# Reshaping a nanobody against NAD(P)H-flavin reductase

The target is NAD(P)H-flavin reductase from Desulfobulbaceae: MALQLNFIERITRTPKANSYRFSRPIDFSFQAGQYMLLWPEASGSLVHPLSFSDGPQEDFLEFTKRMTGSAYCQSLESLRPGDQITAKGPLGSFSAEGIAGQIVCIAGGIGITPIRSILAELAHQHDRRAITLIYGNADEEDIAFEQELAALNLLNFQIVHVLQKPISRLQAHAGFINAEIIRAEVQQLESSTFLISGPPVMVKAVESQLATLGISQEQIRTDRFLGYS

The starting nanobody, numbered sequentially along its chain: QVQLQESGGGLVQPGGSLRLSCAASGFTFSDYFMYWVRQAPEKGLEWVSTINYDGSDKYYKDSVKGRFTVSRDNAKNTLYLQMNSLKPEDAAQYYCATEDPETGEPGGYRGQGTQVTVSS

In silico complex, binder last:
Amino acid sequence: MALQLNFIERITRTPKANSYRFSRPIDFSFQAGQYMLLWPEASGSLVHPLSFSDGPQEDFLEFTKRMTGSAYCQSLESLRPGDQITAKGPLGSFSAEGIAGQIVCIAGGIGITPIRSILAELAHQHDRRAITLIYGNADEEDIAFEQELAALNLLNFQIVHVLQKPISRLQAHAGFINAEIIRAEVQQLESSTFLISGPPVMVKAVESQLATLGISQEQIRTDRFLGYS
Amino acid sequence: QVQLQESGGGLVQPGGSLRLSCAASGFTFSDYFMYWVRQAPEKGLEWVSTINYDGSDKYYKDSVKGRFTVSRDNAKNTLYLQMNSLKPEDAAQYYCATEDPETGEPGGYRGQGTQVTVSS
Repeated sequence: MALQLNFIERITRTPKANSYRFSRPIDFSFQAGQYMLLWPEASGSLVHPLSFSDGPQEDFLEFTKRMTGSAYCQSLESLRPGDQITAKGPLGSFSAEGIAGQIVCIAGGIGITPIRSILAELAHQHDRRAITLIYGNADEEDIAFEQELAALNLLNFQIVHVLQKPISRLQAHAGFINAEIIRAEVQQLESSTFLISGPPVMVKAVESQLATLGISQEQIRTDRFLGYS
Repeated sequence: QVQLQESGGGLVQPGGSLRLSCAASGFTFSDYFMYWVRQAPEKGLEWVSTINYDGSDKYYKDSVKGRFTVSRDNAKNTLYLQMNSLKPEDAAQYYCATEDPETGEPGGYRGQGTQVTVSS
């Protein structure tokens, strides 16, 4: 069923990524990891799936998009407080629901958005599990939610940055997320569930790397949502 | 080069059925959401349906829900739209579309379309 969302504000996350917040409709709920289809302009011809990027406990709905100069992005950038857009959802089944053991999140670029939503919900619930985020980006300036992730109120939480360009500001692995990094940073592979979100190429590569570590398909959940946030 | 070619349109009576196909090449088809859009005479483009990369999620405009079914065969790089219980208001040029492989943005690529005509 289609919904009307009232735009609240835009928040700069990186030089190339913005968040967009909308008022939460009455009686609306979603599970962390889900997304909506959003039509940011009245014609209804431009639609894109966007994951919720903050927790379900908030009084607003937040989506985060990489800015590319497209007509879709221009439509988002032209929103003024109080403007309405059409949305459909919540949609999708990517989630941390039902995980009994340790949680390992693997995110590439703006694929961090459903992961941020999941982590924010876990923090809100005061989850005490060991949680590891392995977060890949090309450059340190591309790290969306760096401060927000570091400030999450999670008791046993580790962030591992993997950057294609070496830097001096952050401790980070150089290159791409691979089996050596996963083995080094995750202590209990056999009891871990892996939540993977990012470009399809990255998701497929990480799945292949996990297979070399003996990780079964039952331990893997993926979000291969191309071309959004 | 990304190429999308629609087929399967034609003339049908109200209440009839058609199955549209979209042959895709020039990109890794199974990595992309696919879309059906349509354009009636003197109207703008209208979203009809969306299917995610493995076909596990399918979404429809409310006016076609229950009558249209989107599907994909990733081994054959082909997108389908099964249209049942066709109404005169469904008459349009139908296009398959995908996101731009470089940017991931909607509206990047669209085929030349196939005409669906519904008349008695």

All structures and binding effects here are computed predictions, not measurements.

## 1. D31→V/G104→Q/E105→D

Is D31→V/G104→Q/E105→D likely to strengthen binding? No, it is predicted to weaken it, so the starting nanobody remains the parent sequence.

In CDR1, valine still rests against target P200 but cannot keep the salt bridge to target K204, a plausible cause of the decline. In CDR3, Q104 adds a hydrogen bond to the backbone of target Y228, while D105 preserves the links to target K65, T68 and S70.

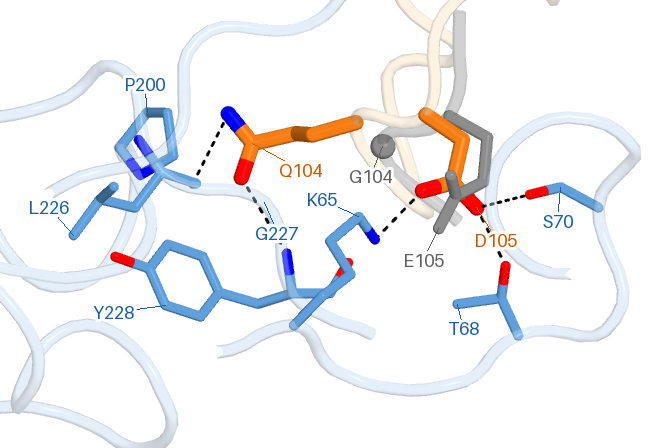
E105→D and G104→Q near target K65, T68, S70 and Y228, with old side chains gray, new ones orange and target residues blue. Here and below, any dashes link polar atoms that lie close in one sampled model; the discussion ignores those that don't recur across predictions.

## 2. E99→D

Will E99→D let the binder engage the target more strongly? Yes, more strongly in the prediction, and this variant becomes the parent sequence.

The CDR3 glutamate lies against target H48 and L226 without hydrogen bonding. Aspartate, one methylene shorter, forms a hydrogen bond to H48, suggesting that it places the same charge more usefully.

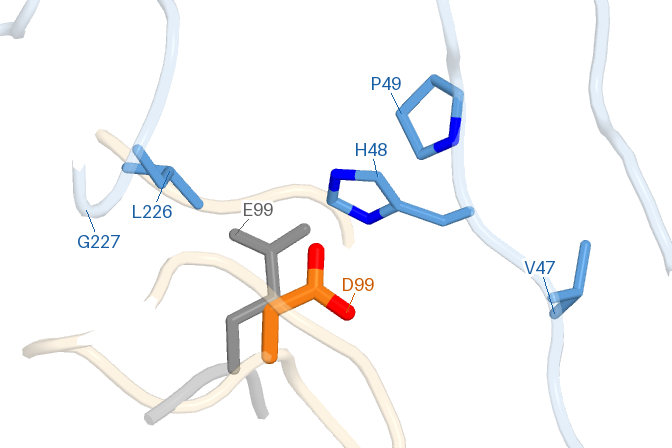
E99→D beside target H48 and L226.

## 3. D31→E/Y53→A/E102→D

Is D31→E/Y53→A/E102→D a favourable change for binding? No, it is predicted to be highly unfavourable.

Binder E31 keeps the salt bridge to target K204 but lacks the one D31 makes to target R224 in the parent sequence. Alanine removes the CDR2 ring that also leans on R224, while binder position 102 only grazes the target either way. Releasing R224 may explain the loss, though the replacements are not tested separately.

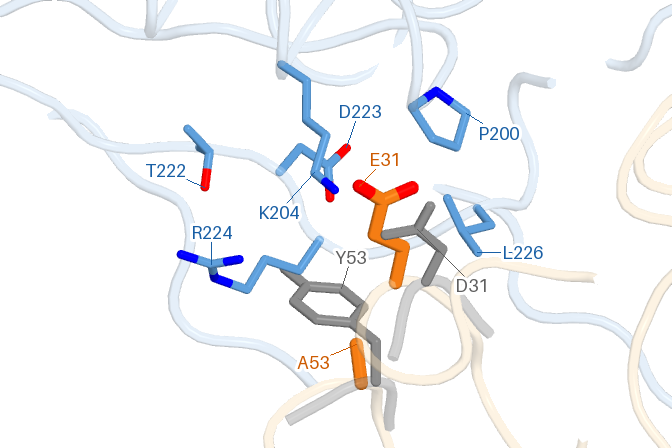
D31→E and Y53→A with target P200, K204 and R224.

## 4. D99→N/E102→G/G104→Y

Is D99→N/E102→G/G104→Y likely to tighten binding? No, weaker binding is expected.

Within CDR3, N99 loses the hydrogen bond to target H48, and G102 makes no lasting contact. Y104 retains the backbone hydrogen bond to H48 and adds contact with target G227. The lost bond may outweigh that gain, but any of these replacements could contribute.

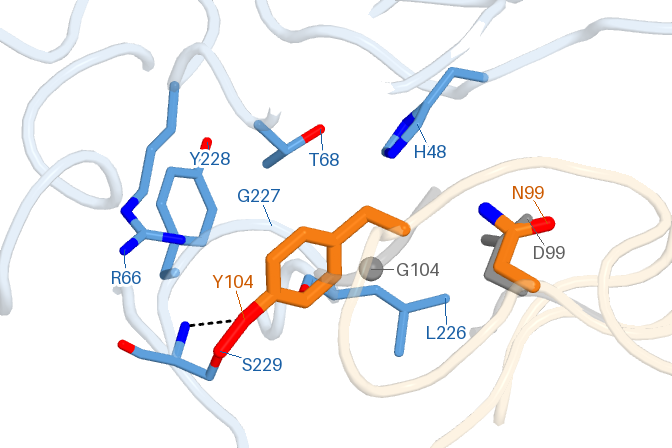
G104→Y and D99→N around target H48 and G227.

## 5. D31→K/E102→S/E105→P

Will D31→K/E102→S/E105→P give the binder a firmer hold? No, the predicted hold is far weaker.

No reliable binding arrangement emerges, so only the old contacts offer clues. Binder K31 would bring a positive charge toward target K204 and R224. Proline cannot reproduce binder E105's salt bridge to target K65 or its hydrogen bonds to T68 and S70.

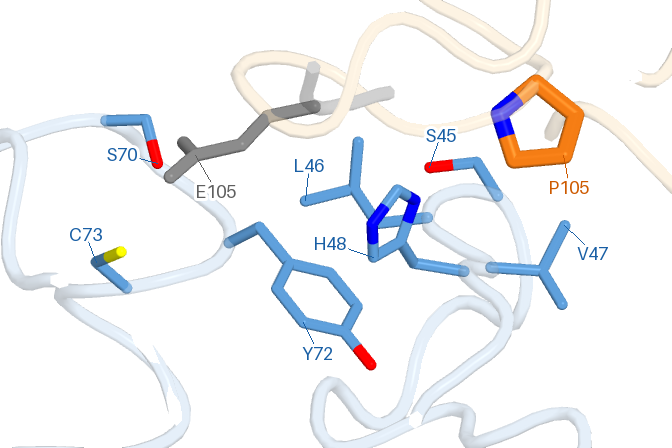
E105→P, overlaid on the parent's pose, near target H48, S70 and Y72.

## 6. Y35→W/G104→L/E105→T

Could Y35→W/G104→L/E105→T be favourable for binding? No, it is computed to be strongly unfavourable.

This variant cannot be placed on the target with confidence either. Tryptophan may be too bulky where binder Y35 meets target V47. In CDR3, leucine adds hydrophobic bulk beside target H48, and threonine removes the charge paired with target K65. Which matters most is unresolved.

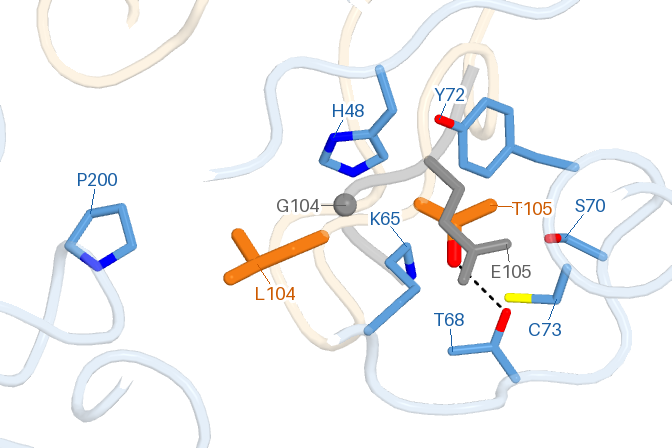
E105→T and G104→L with target H48, K65, T68 and S70.

## 7. D57→Q

Is D57→Q likely to strengthen binding? No, it is predicted to weaken it.

The CDR2 glutamine keeps a hydrogen bond to target Y35 and also reaches target G92, touching it and bonding to its backbone. These contacts do not explain the decline; the site may prefer aspartate's shorter reach or its charge.

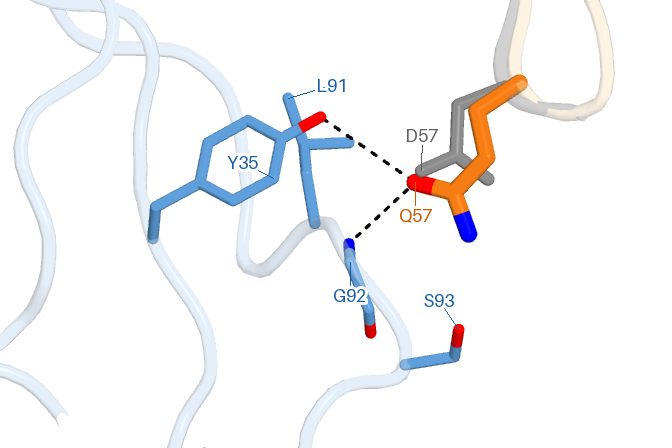
D57→Q beside target Y35, L91 and G92.

## 8. D99→P/G104→D/G107→F

Will D99→P/G104→D/G107→F let the binder engage more strongly? Yes, modelled binding improves, and all three CDR3 replacements enter the parent sequence.

Binder D104 keeps the backbone bond to target H48 and adds hydrogen bonds to H48, T68 and S70. It also takes over the salt bridge to target K65 from binder E105. P99 trades a hydrogen bond for packing against target H48 and Y228, while F107 reaches target S45 and V47, where glycine has no stable contact. The acid may be better positioned at 104, but no replacement earns the credit alone.

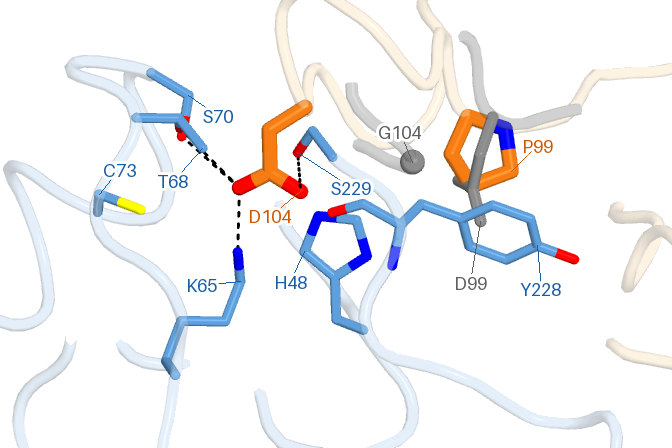
G104→D and D99→P near target H48, K65, T68 and S70, with the old binder overlaid on the new pose.

## 9. T50→F

Is T50→F a favourable change for binding? Yes, it is predicted to be highly favourable, and it joins the parent sequence.

Threonine at this CDR2 position touches only target L37. Phenylalanine spreads across target Y35, L37, P49 and L91, probably burying a hydrophobic patch that threonine is too small to cover. Nearby, binder Y35 gains a hydrogen bond to the backbone of target V47, and binder D57 settles against target Y35 and L91.

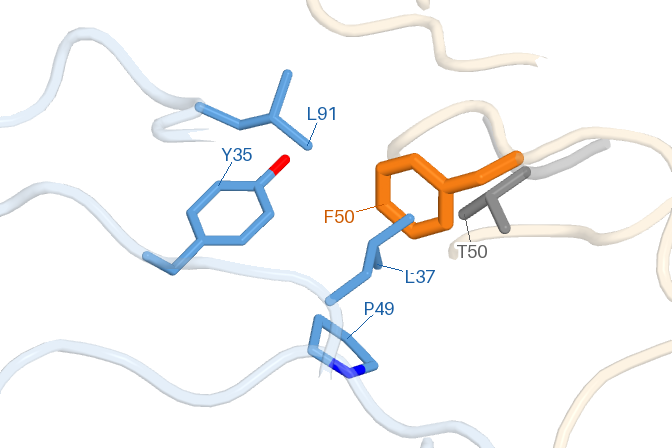
T50→F among target Y35, L37, P49 and L91.

## 10. P99→N

Is P99→N likely to improve binding? No, the prediction is roughly neutral, so proline stays.

Asparagine exchanges packing against target H48 for a hydrogen bond to it. Binder T103 and E105 gain bonds to target T68 and A71 respectively, but binder D104 loses its backbone bond to H48 and its hold on T68. The gains and losses appear to cancel.

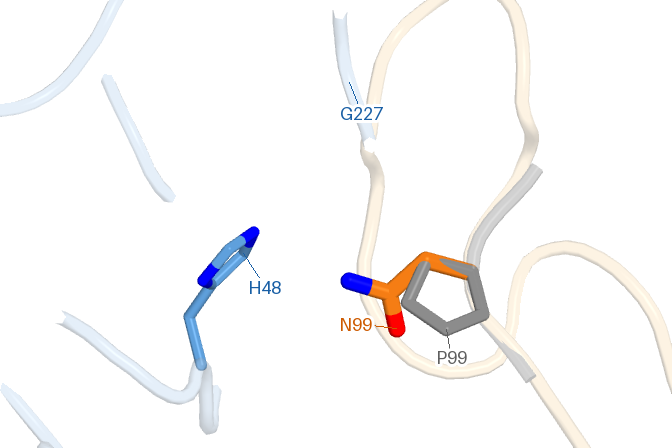
P99→N next to target H48 and G227.

## 11. F33→Y

Will F33→Y make the binder grip more strongly? No, it is expected to bind about as strongly, and phenylalanine is kept.

The CDR1 ring stays against target P49, shifts from target G227 and Y228 to L226, and gains a hydrogen bond to target H48. That bond may merely repay the cost of taking the new hydroxyl out of water.

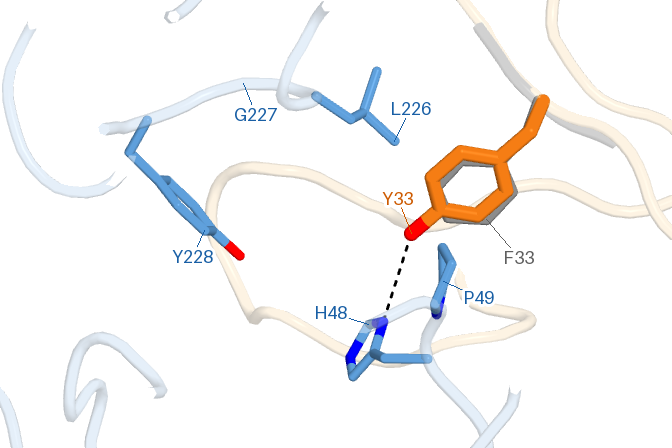
F33→Y with target H48, P49 and L226.

## 12. F50→T/P99→D/D104→E

Does F50→T/P99→D/D104→E favour binding? No, the computed effect is very unfavourable.

Binder T50 only brushes target L37, giving up the hydrophobic patch, which variant 9 suggests is costly. D99 scarcely reaches target H48 here, despite bonding to it in variant 2, so a residue's role can depend on its neighbours. The longer E104 forms salt bridges with target K65 and R66 but loses the side-chain hydrogen bonds to H48, T68 and S70.

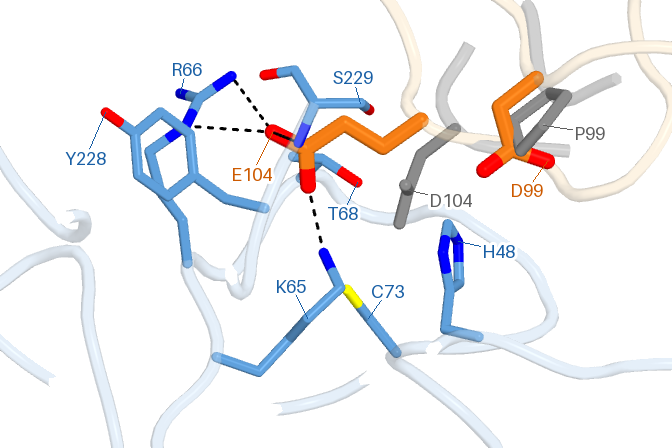
D104→E and P99→D near target H48, K65, R66 and T68.

## 13. Y32→D/Y35→F/D57→I

Is Y32→D/Y35→F/D57→I likely to strengthen binding? No, predicted binding is much weaker.

Binder D32 still touches target L226. F35 stays against target V47 but lacks the hydroxyl that bonds to its backbone. I57 likewise keeps contact while losing hydrogen bonds to target Y35 and G92, and binder F50 slips off target P49 and L91. The lost polar bonds may help to seat that ring.

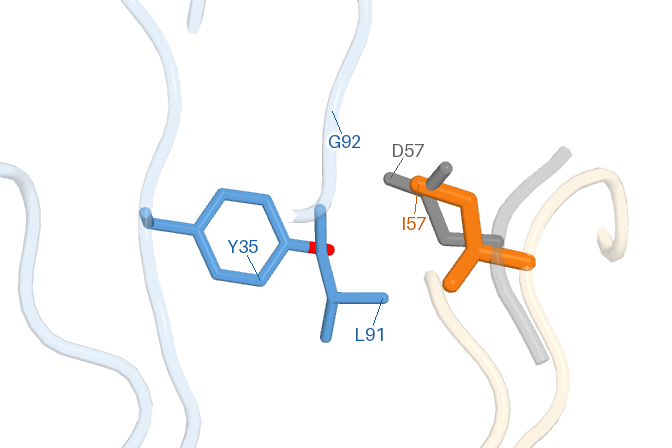
D57→I beside target Y35, L91 and G92.

## 14. D57→N/D104→K/E105→K

Will D57→N/D104→K/E105→K let the binder engage more strongly? No, far less strongly according to the prediction.

The variant has no dependable modelled placement. Lysines at binder 104 and 105 would turn an acidic stretch positive near target K65, probably replacing attraction with repulsion. The effect of neutralising binder D57, which bonds to target Y35 and G92, cannot be separated from this.

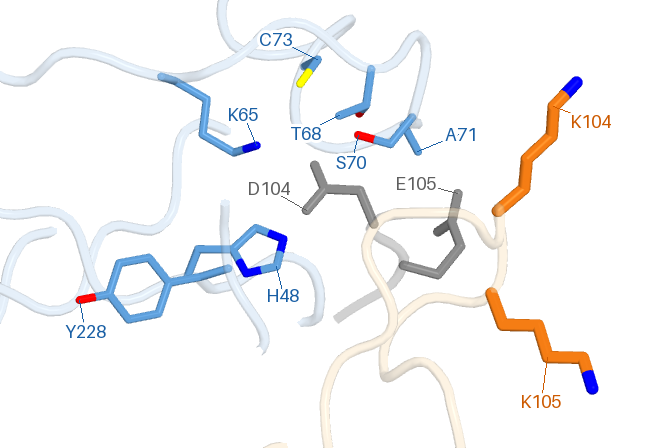
D104→K and E105→K, overlaid on the parent's pose, near target K65, T68 and S70.

## 15. Y53→W

Is Y53→W favourable for binding? It is predicted to be neither favourable nor harmful, and the parent sequence is unchanged.

Either CDR2 ring lies against target R224. The larger indole finds no new partner, so tyrosine seems to supply enough aromatic surface.

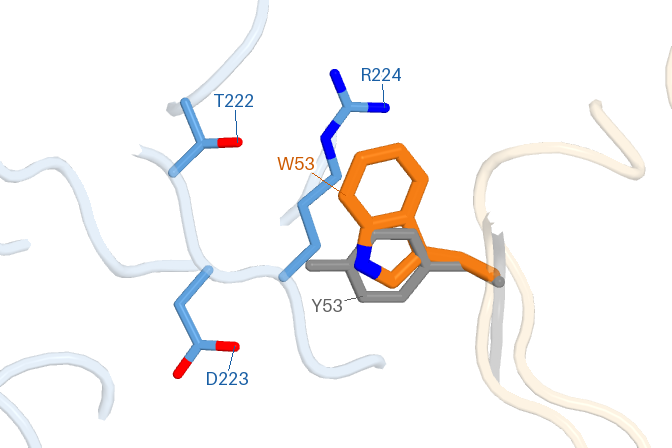
Y53→W beside target T222, D223 and R224.

## What this target wants from a binder

The best design is variant 9, which carries T50→F/E99→P/G104→D/G107→F. It has a confidently modelled interface and is predicted to bind far better than the starting nanobody.

Its sequence is: QVQLQESGGGLVQPGGSLRLSCAASGFTFSDYFMYWVRQAPEKGLEWVSFINYDGSDKYYKDSVKGRFTVSRDNAKNTLYLQMNSLKPEDAAQYYCATPDPETDEPFGYRGQGTQVTVSS

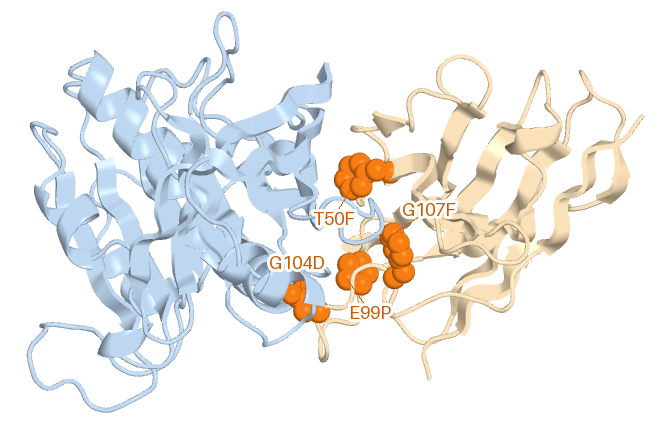
The final complex, with the target pale blue, the binder pale orange and side chains that differ from the start as orange spheres.

Most clearly, the predictions favour a large hydrophobic ring at binder 50, covering target Y35, L37, P49 and L91. Around it they favour the hydrogen-bonding binder residues Y35 and D57. In CDR3, they favour an acid facing target K65, T68 and S70, supplied in the best design by D104, alongside P99 and an F107 that rests on target S45 and V47. Binder D31 and an aromatic residue at 53 appear to suit the basic patch formed by target K204 and R224.

There is latitude for proline or asparagine at binder 99, phenylalanine or tyrosine at 33, and tyrosine or tryptophan at 53. The predictions disfavour glutamine at 57 and, judging from combined replacements, lysine at 31, 104 or 105, small side chains at 50 or 53, and loss of the polar groups at 35 and 57.